Q: The target is a DUF1934 domain-containing protein from Paenibacillus: MKEASEGLTGRCRVRITLQGSTGSGSVDRTMEGELFPKGGSVYLRYQEPPESEMGDTTTTVKAAQSELRIIRHGQTPFEQTFAPGLRHYGYLQTPQGRMELETFTESLEVLSAGAEAEPGLPLLTVRWTYRLAVMGEPAGDFRLVLKAERLIE

The starting minibinder is: MEDSFSQLVYVLFKLFLKGKMTEEDVVPFFINFLQYVSPSEYEKKIDELDEVFKEFIEENAGEEDKERIEELVEVLKEAMKKFFKYLLEEEEEE

Backbone model:
Amino acid sequence: MKEASEGLTGRCRVRITLQGSTGSGSVDRTMEGELFPKGGSVYLRYQEPPESEMGDTTTTVKAAQSELRIIRHGQTPFEQTFAPGLRHYGYLQTPQGRMELETFTESLEVLSAGAEAEPGLPLLTVRWTYRLAVMGEPAGDFRLVLKAERLIE
Amino acid sequence: MEDSFSQLVYVLFKLFLKGKMTEEDVVPFFINFLQYVSPSEYEKKIDELDEVFKEFIEENAGEEDKERIEELVEVLKEAMKKFFKYLLEEEEEE
Repeated sequence: MKEASEGLTGRCRVRITLQGSTGSGSVDRTMEGELFPKGGSVYLRYQEPPESEMGDTTTTVKAAQSELRIIRHGQTPFEQTFAPGLRHYGYLQTPQGRMELETFTESLEVLSAGAEAEPGLPLLTVRWTYRLAVMGEPAGDFRLVLKAERLIE
Repeated sequence: MEDSFSQLVYVLFKLFLKGKMTEEDVVPFFINFLQYVSPSEYEKKIDELDEVFKEFIEENAGEEDKERIEELVEVLKEAMKKFFKYLLEEEEEE
């Protein structure tokens, strides 16, 4: 089942695209980072820009067939987990304490092209939708697409 | 509507007034959400922020709280300007 890493022999450099809106083809954010397979999952790791208000922060994304985890390490630690049809409690750490993030995942699709790495296709595509509550207050619905493409040398 | 940006901002204002988030808490959380907004929607989102502010004040107006929310709005606008300026500069590197 998890053959995502057959075309990968370790870490590779990737362009990461994160889009928070539907289908106009616009790119909301682009980063460079590393993609590596581990334990049947695909991991992405990238630095947040030092000019952002997030400070020195490293983001790790773990994508498995039915689970997505996003973890930020640094000045404001942050964790979220998504799995179809499930509720999870994550957090954003702030000076006042942990801000509780409750998510209910409506859908999650994880597509990896490790065994079918065609030129021009992403090595990883993650699409998910979820409902968010912050400290118990409903904060809306989110629809996200994350892609990772091998950087061509 | 299904405008999650406005709904999130409204909730941030609410949590701020309840004392559950300080300005220093709101900014990193807001920036985390900005990563889901297209740079081409910047002007629209500034307008939406102003609309949410007006709506929130009308529904939750204490005069003492208005000034605090106004300060927060200015901080959020500055964060948006800084974030989208950064993104636009990356697009122009080539």

A: All structures and outcomes here come from a predictive model, and real binding may differ.

Q: What happens with Asp25Lys and Val37Glu in the binder?

A: Asp25 hydrogen-bonds to the target's Thr94 and touches Gln96; Val37 has no steady contact. The calculation strongly disfavors the pair, and cannot place the binder reliably. Reversing the charge at 25 may break that bond, but either mutation could be responsible.

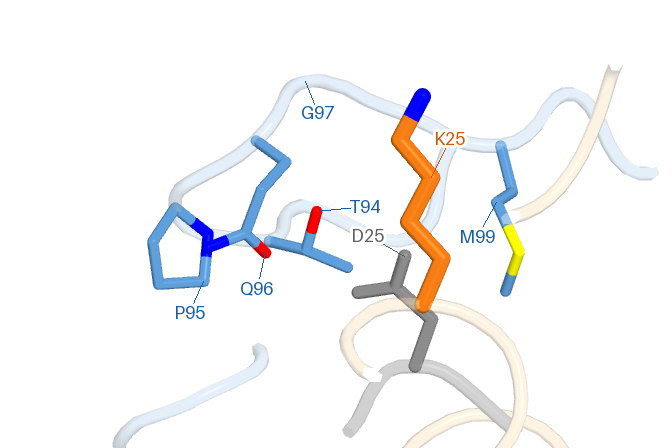
Asp25Lys near Thr94 and Gln96, with the old side chain gray, the new one orange and target residues blue. Here and below, any dashes link polar atoms that lie close in one sampled model; a bond that most other predictions lack is treated as absent in the text.

Q: And Phe29Asn, on the binder's second helix?

A: Phe29 lies against the target's Leu92, Leu101 and Val134. The variant is heavily disfavored, with no dependable binding position predicted. A small polar amide probably cannot cover this hydrophobic patch.

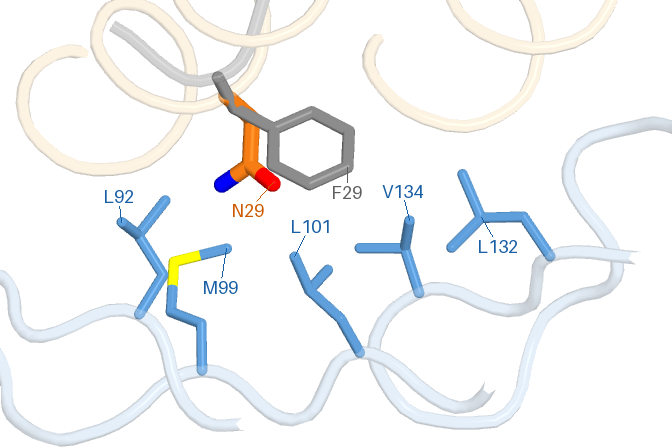
Phe29Asn beside the target's Leu92, Leu101 and Val134.

Q: What about Ser4Asn with Asn32Glu?

A: Ser4 hydrogen-bonds to the target's Asp141 backbone and touches Phe142; Asn32 hydrogen-bonds to Arg72 and meets Phe78. The calculation favors this variant, which becomes the parent. Asn4 keeps those contacts and adds a hydrogen bond to Ser21, while Glu32 forms a salt bridge with Arg72 and reaches Leu92. Charge pairing plausibly helps, though neither mutation appears alone.

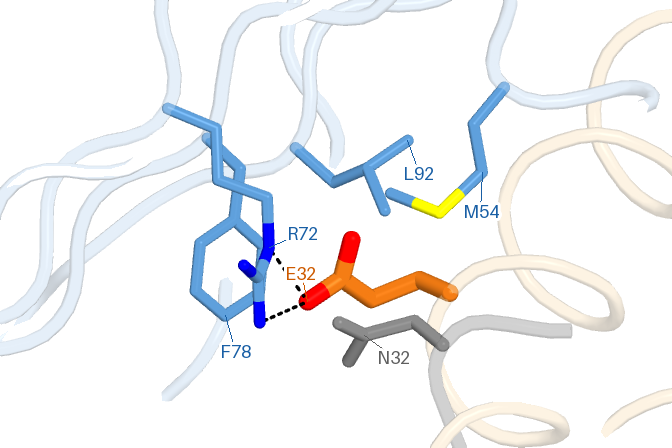
Asn32Glu with the target's Arg72, Phe78 and Leu92.

Q: How does Phe83Glu fare, on the fourth helix?

A: Phe83 rests on the target's loop residue Ser52. This mutation is favored and carried forward. Glu83 makes a salt bridge with Arg29 and hydrogen bonds to Ser52 and the Glu53 backbone. This polar site seems to suit a carboxylate better than a ring.

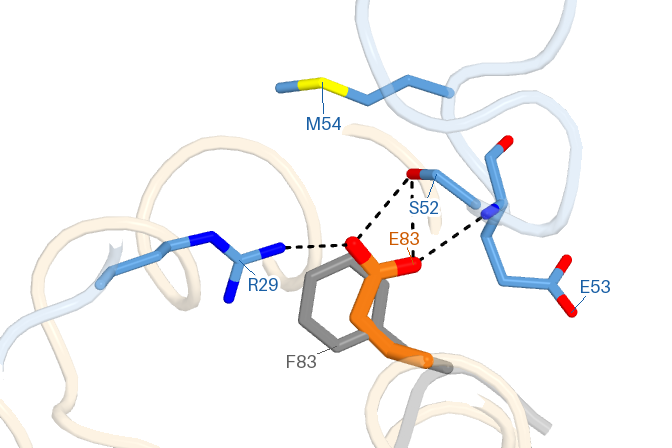
Phe83Glu among the target's Arg29, Ser52 and Glu53.

Q: And Asp25Phe with Phe33Met?

A: In the parent, Asp25 hydrogen-bonds to the target's Thr94 and Gln96 backbone, while Phe33 touches Leu132 and Phe142. The pair is strongly disfavored, and the binder's placement becomes uncertain. Losing the hydrogen bonds, the ring at 33, or both could explain it.

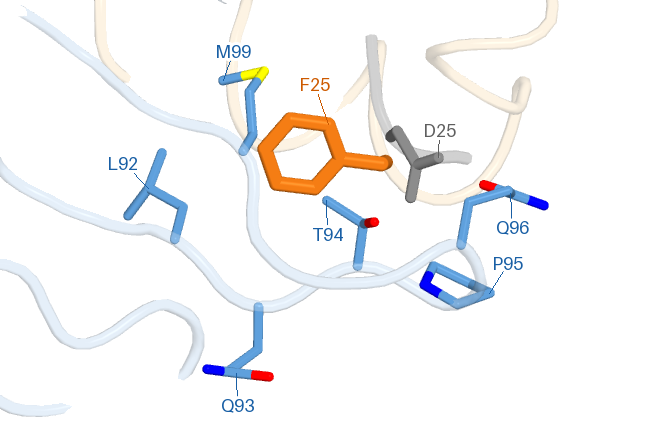
Asp25Phe near the target's Thr94, Gln96 and Met99.

Q: What comes of Gln35Leu with Pro39Met?

A: Gln35 leans on the target's Arg29, and Pro39 grazes its Val27. The calculation disfavors this by a wide margin. Leu35 adds contact with Leu18 and Met39 skims Ser26, but the binder's Tyr36 loses Leu18 and Glu32 loses Leu92. Leucine may displace its neighbor, or removing proline may loosen the loop.

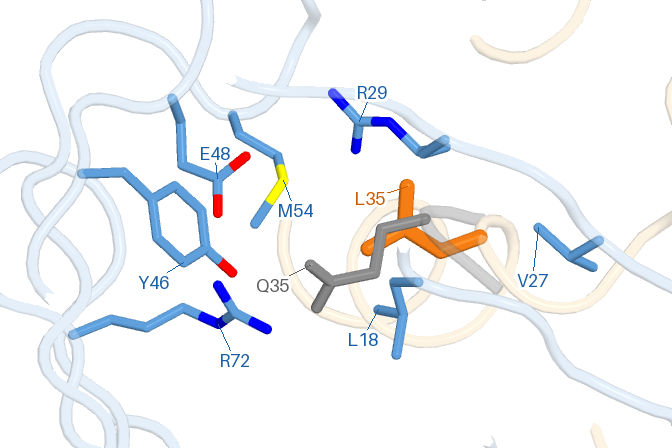
Gln35Leu beside the target's Leu18 and Arg29.

Q: What does Tyr86Lys do?

A: Tyr86 sits against the target's Glu51. The variant is disfavored. Lys86 still touches Glu51 but forms no salt bridge, although the binder's Lys82 gains one with Glu53. The broad ring may fit this loop better.

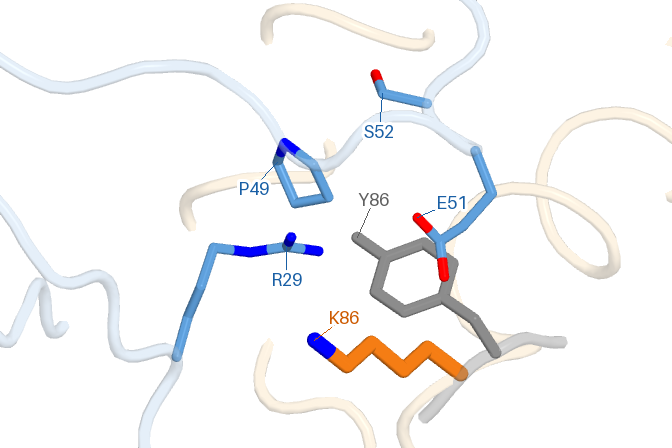
Tyr86Lys next to the target's Glu51.

Q: And Phe33Leu?

A: Phe33 contacts the target's Leu132 and Phe142. The calculation strongly disfavors the swap. Leu33 has no lasting contact, and the binder's Asp25 and Glu32 lose Met99 and Leu92, respectively. Leucine is hydrophobic but apparently too short.

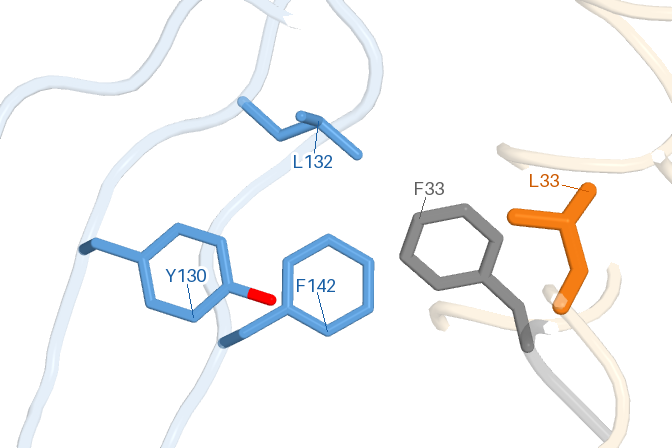
Phe33Leu facing the target's Leu132 and Phe142.

Q: How about Glu32Trp?

A: Glu32 pairs with the target's Arg72 and touches Phe78 and Leu92. Tryptophan is heavily disfavored. It keeps only a contact with Arg72, without the salt bridge, and the binder's Phe33 loses Leu132. The site likely wants negative charge and less bulk.

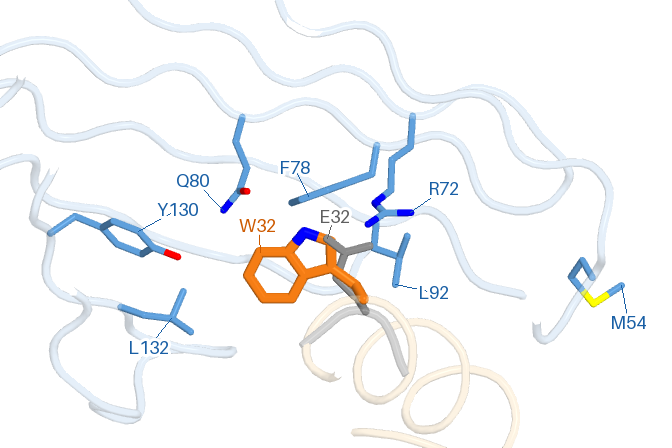
Glu32Trp near the target's Arg72, Phe78 and Leu92.

Q: What about Phe16Leu with Leu87Tyr?

A: Neither original residue consistently touches the target. The calculation favors the pair, making it the parent. Leu16 stays off the interface, Tyr87 rests against the target's Arg29, and the binder's Gln7 gains a hydrogen bond to the Pro138 backbone. Aromatic rings often suit arginine, but Leu16 could also contribute through the binder's own packing.

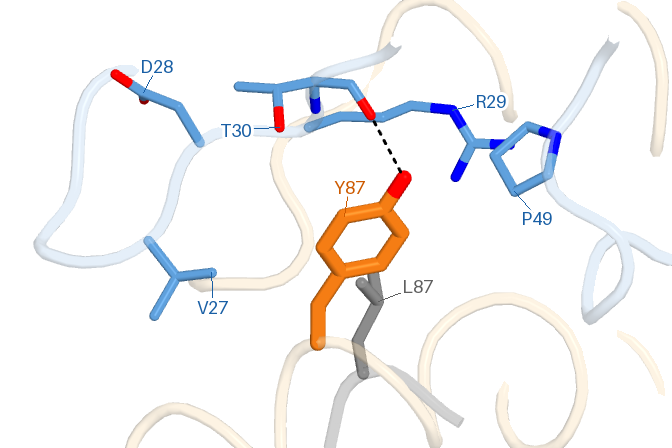
Leu87Tyr beside the target's Arg29.

Q: And Asp3Ser with Ser40Glu?

A: Asp3 has no regular contact; Ser40 brushes the target's Ser26 and Val27. This variant is strongly disfavored. Ser3 remains free and Glu40 only skims Ser26, yet the binder's Glu83 loses its salt bridge to Arg29, and Gln7 its bond to Pro138. The mutated residues' own contacts do not explain this.

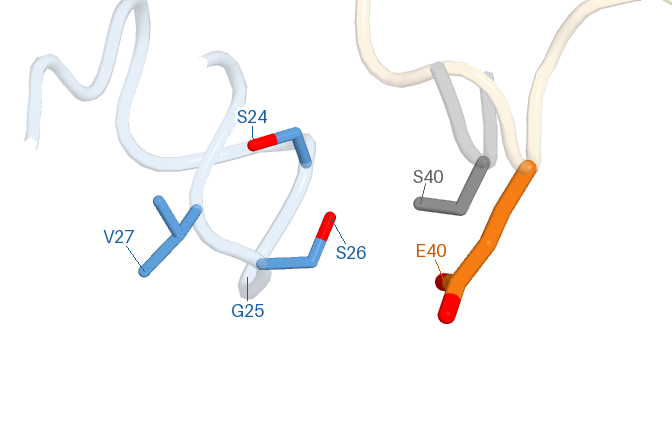
Ser40Glu near the target's Ser26 and Val27.

Q: What follows from Leu15Pro with Glu83Leu?

A: Leu15 covers the target's Val134, Met135 and Glu137; Glu83 bonds with Arg29, Ser52 and Glu53. The calculation heavily disfavors the pair and yields no trustworthy complex. Proline may disrupt the first helix, and leucine cannot make the polar bonds; their effects are inseparable here.

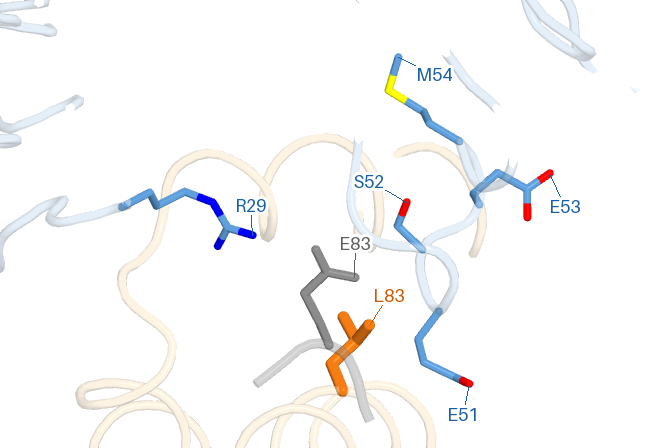
Glu83Leu among the target's Arg29, Ser52 and Glu53.

Q: And Asp3Met with Ser40Lys?

A: Again, Asp3 lacks a steady partner and Ser40 only grazes the target's Ser26 and Val27. The result is strongly disfavored. The binder docks differently, with Met3 on Leu132 and Val134 and Lys40 making no stable contact. An exposed methionine may encourage a competing arrangement.

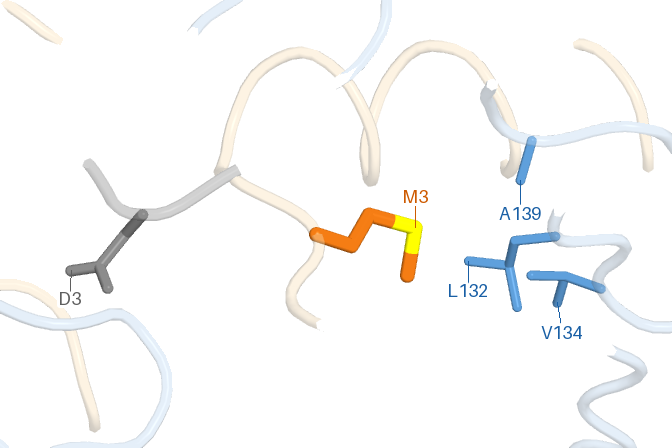
Asp3Met near the target's Leu132 and Val134, with the old binder laid onto the new pose.

Q: How do Leu8Tyr and Val27Arg fare?

A: Leu8 lightly touches the target's Leu132, Val134 and Ala139; the binder's Val27 has no steady partner. Favored by the calculation, this becomes the parent. Tyr8 settles against Leu132 and Arg27 forms a salt bridge with Glu53. Either gain may outweigh the losses, which include Phe33's contact with Leu132 and Tyr87's with Arg29.

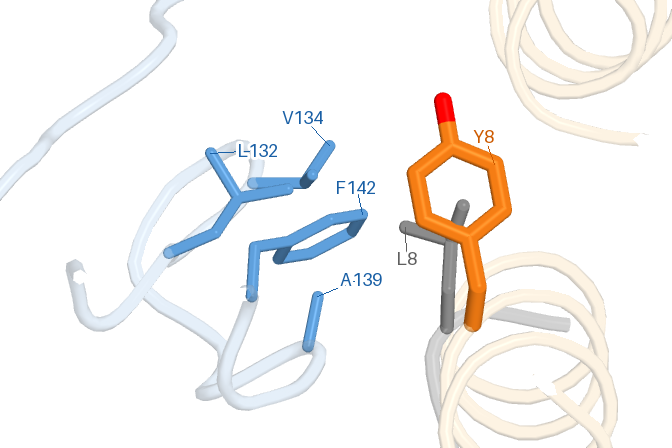
Leu8Tyr beside the target's Leu132, Val134 and Ala139.

Q: What about Thr22Gln with Phe29Val?

A: The binder's Thr22 skims the target's Gln96, while Phe29 spans Leu92, Thr94, Met99, Leu101 and Val134. The calculation disfavors the pair. Gln22 holds no contact, and Val29 retains only Met99. Together with Phe29Asn, this suggests that size matters at 29, though Gln22 may contribute.

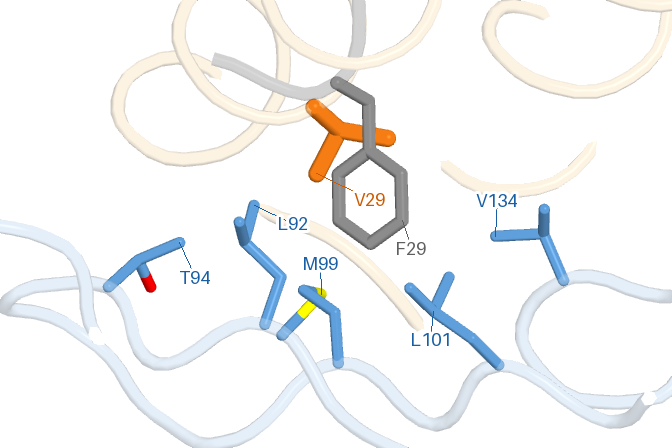
Phe29Val facing the target's Leu92, Met99, Leu101 and Val134.

Q: And Pro28Ala?

A: Pro28 just brushes the target's Thr76, Leu92 and Thr94. The calculation is essentially indifferent, so the parent stays. Ala28 still grazes Leu92 and Thr94, and small contact gains elsewhere bring no advantage. Proline's ring seems to matter little here.

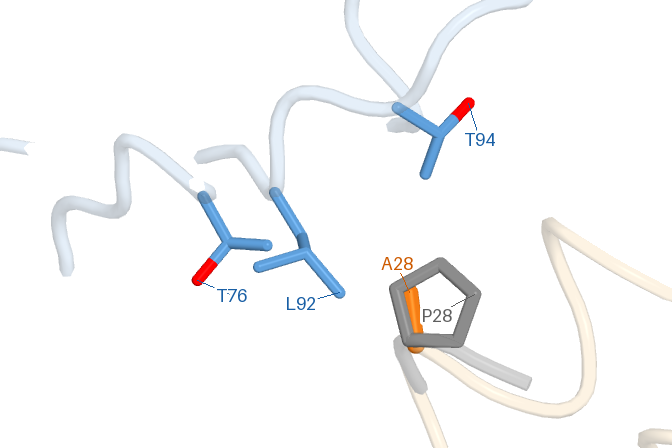
Pro28Ala near the target's Thr76, Leu92 and Thr94.

Q: Which design is best overall?

A: The one carrying Ser4Asn, Leu8Tyr, Phe16Leu, Val27Arg, Asn32Glu, Phe83Glu and Leu87Tyr, which the calculation strongly favors over the start and places with confidence: MEDNFSQYVYVLFKLLLKGKMTEEDVRPFFIEFLQYVSPSEYEKKIDELDEVFKEFIEENAGEEDKERIEELVEVLKEAMKKEFKYYLEEEEEE

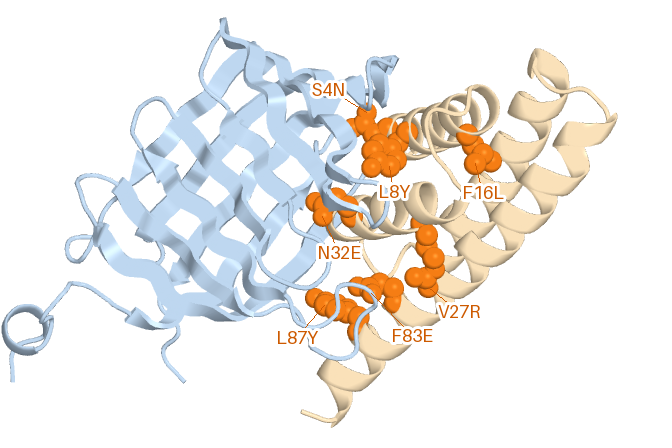
The final complex, target pale blue and binder pale orange, with side chains that differ from the start as orange spheres.

Q: What does this target want from a binder?

A: The predictions favor large aromatics on its hydrophobic strands: binder Phe29 against Leu92, Met99, Leu101 and Val134, and Phe33 against Phe142. Tyr8 on Leu132, Leu15 on Val134 and Tyr36 on Leu18 extend that cover, though their individual worth is unknown.

Around this core they favor matched polar groups: binder Glu32 at Arg72, Glu83 at the Ser52–Glu53 loop, and probably Asp25 at Thr94 and Arg27 at Glu53. Lys14 and Lys18 pair with the target's Glu137 at both start and finish, and tyrosine is preferred to lysine at binder position 86.

They argue against shrinking 29 or 33 and against a bulky aromatic at 32. Proline at 15 and changes at 35 with 39, or 3 with 40, also warrant caution, though that evidence comes only from paired mutations.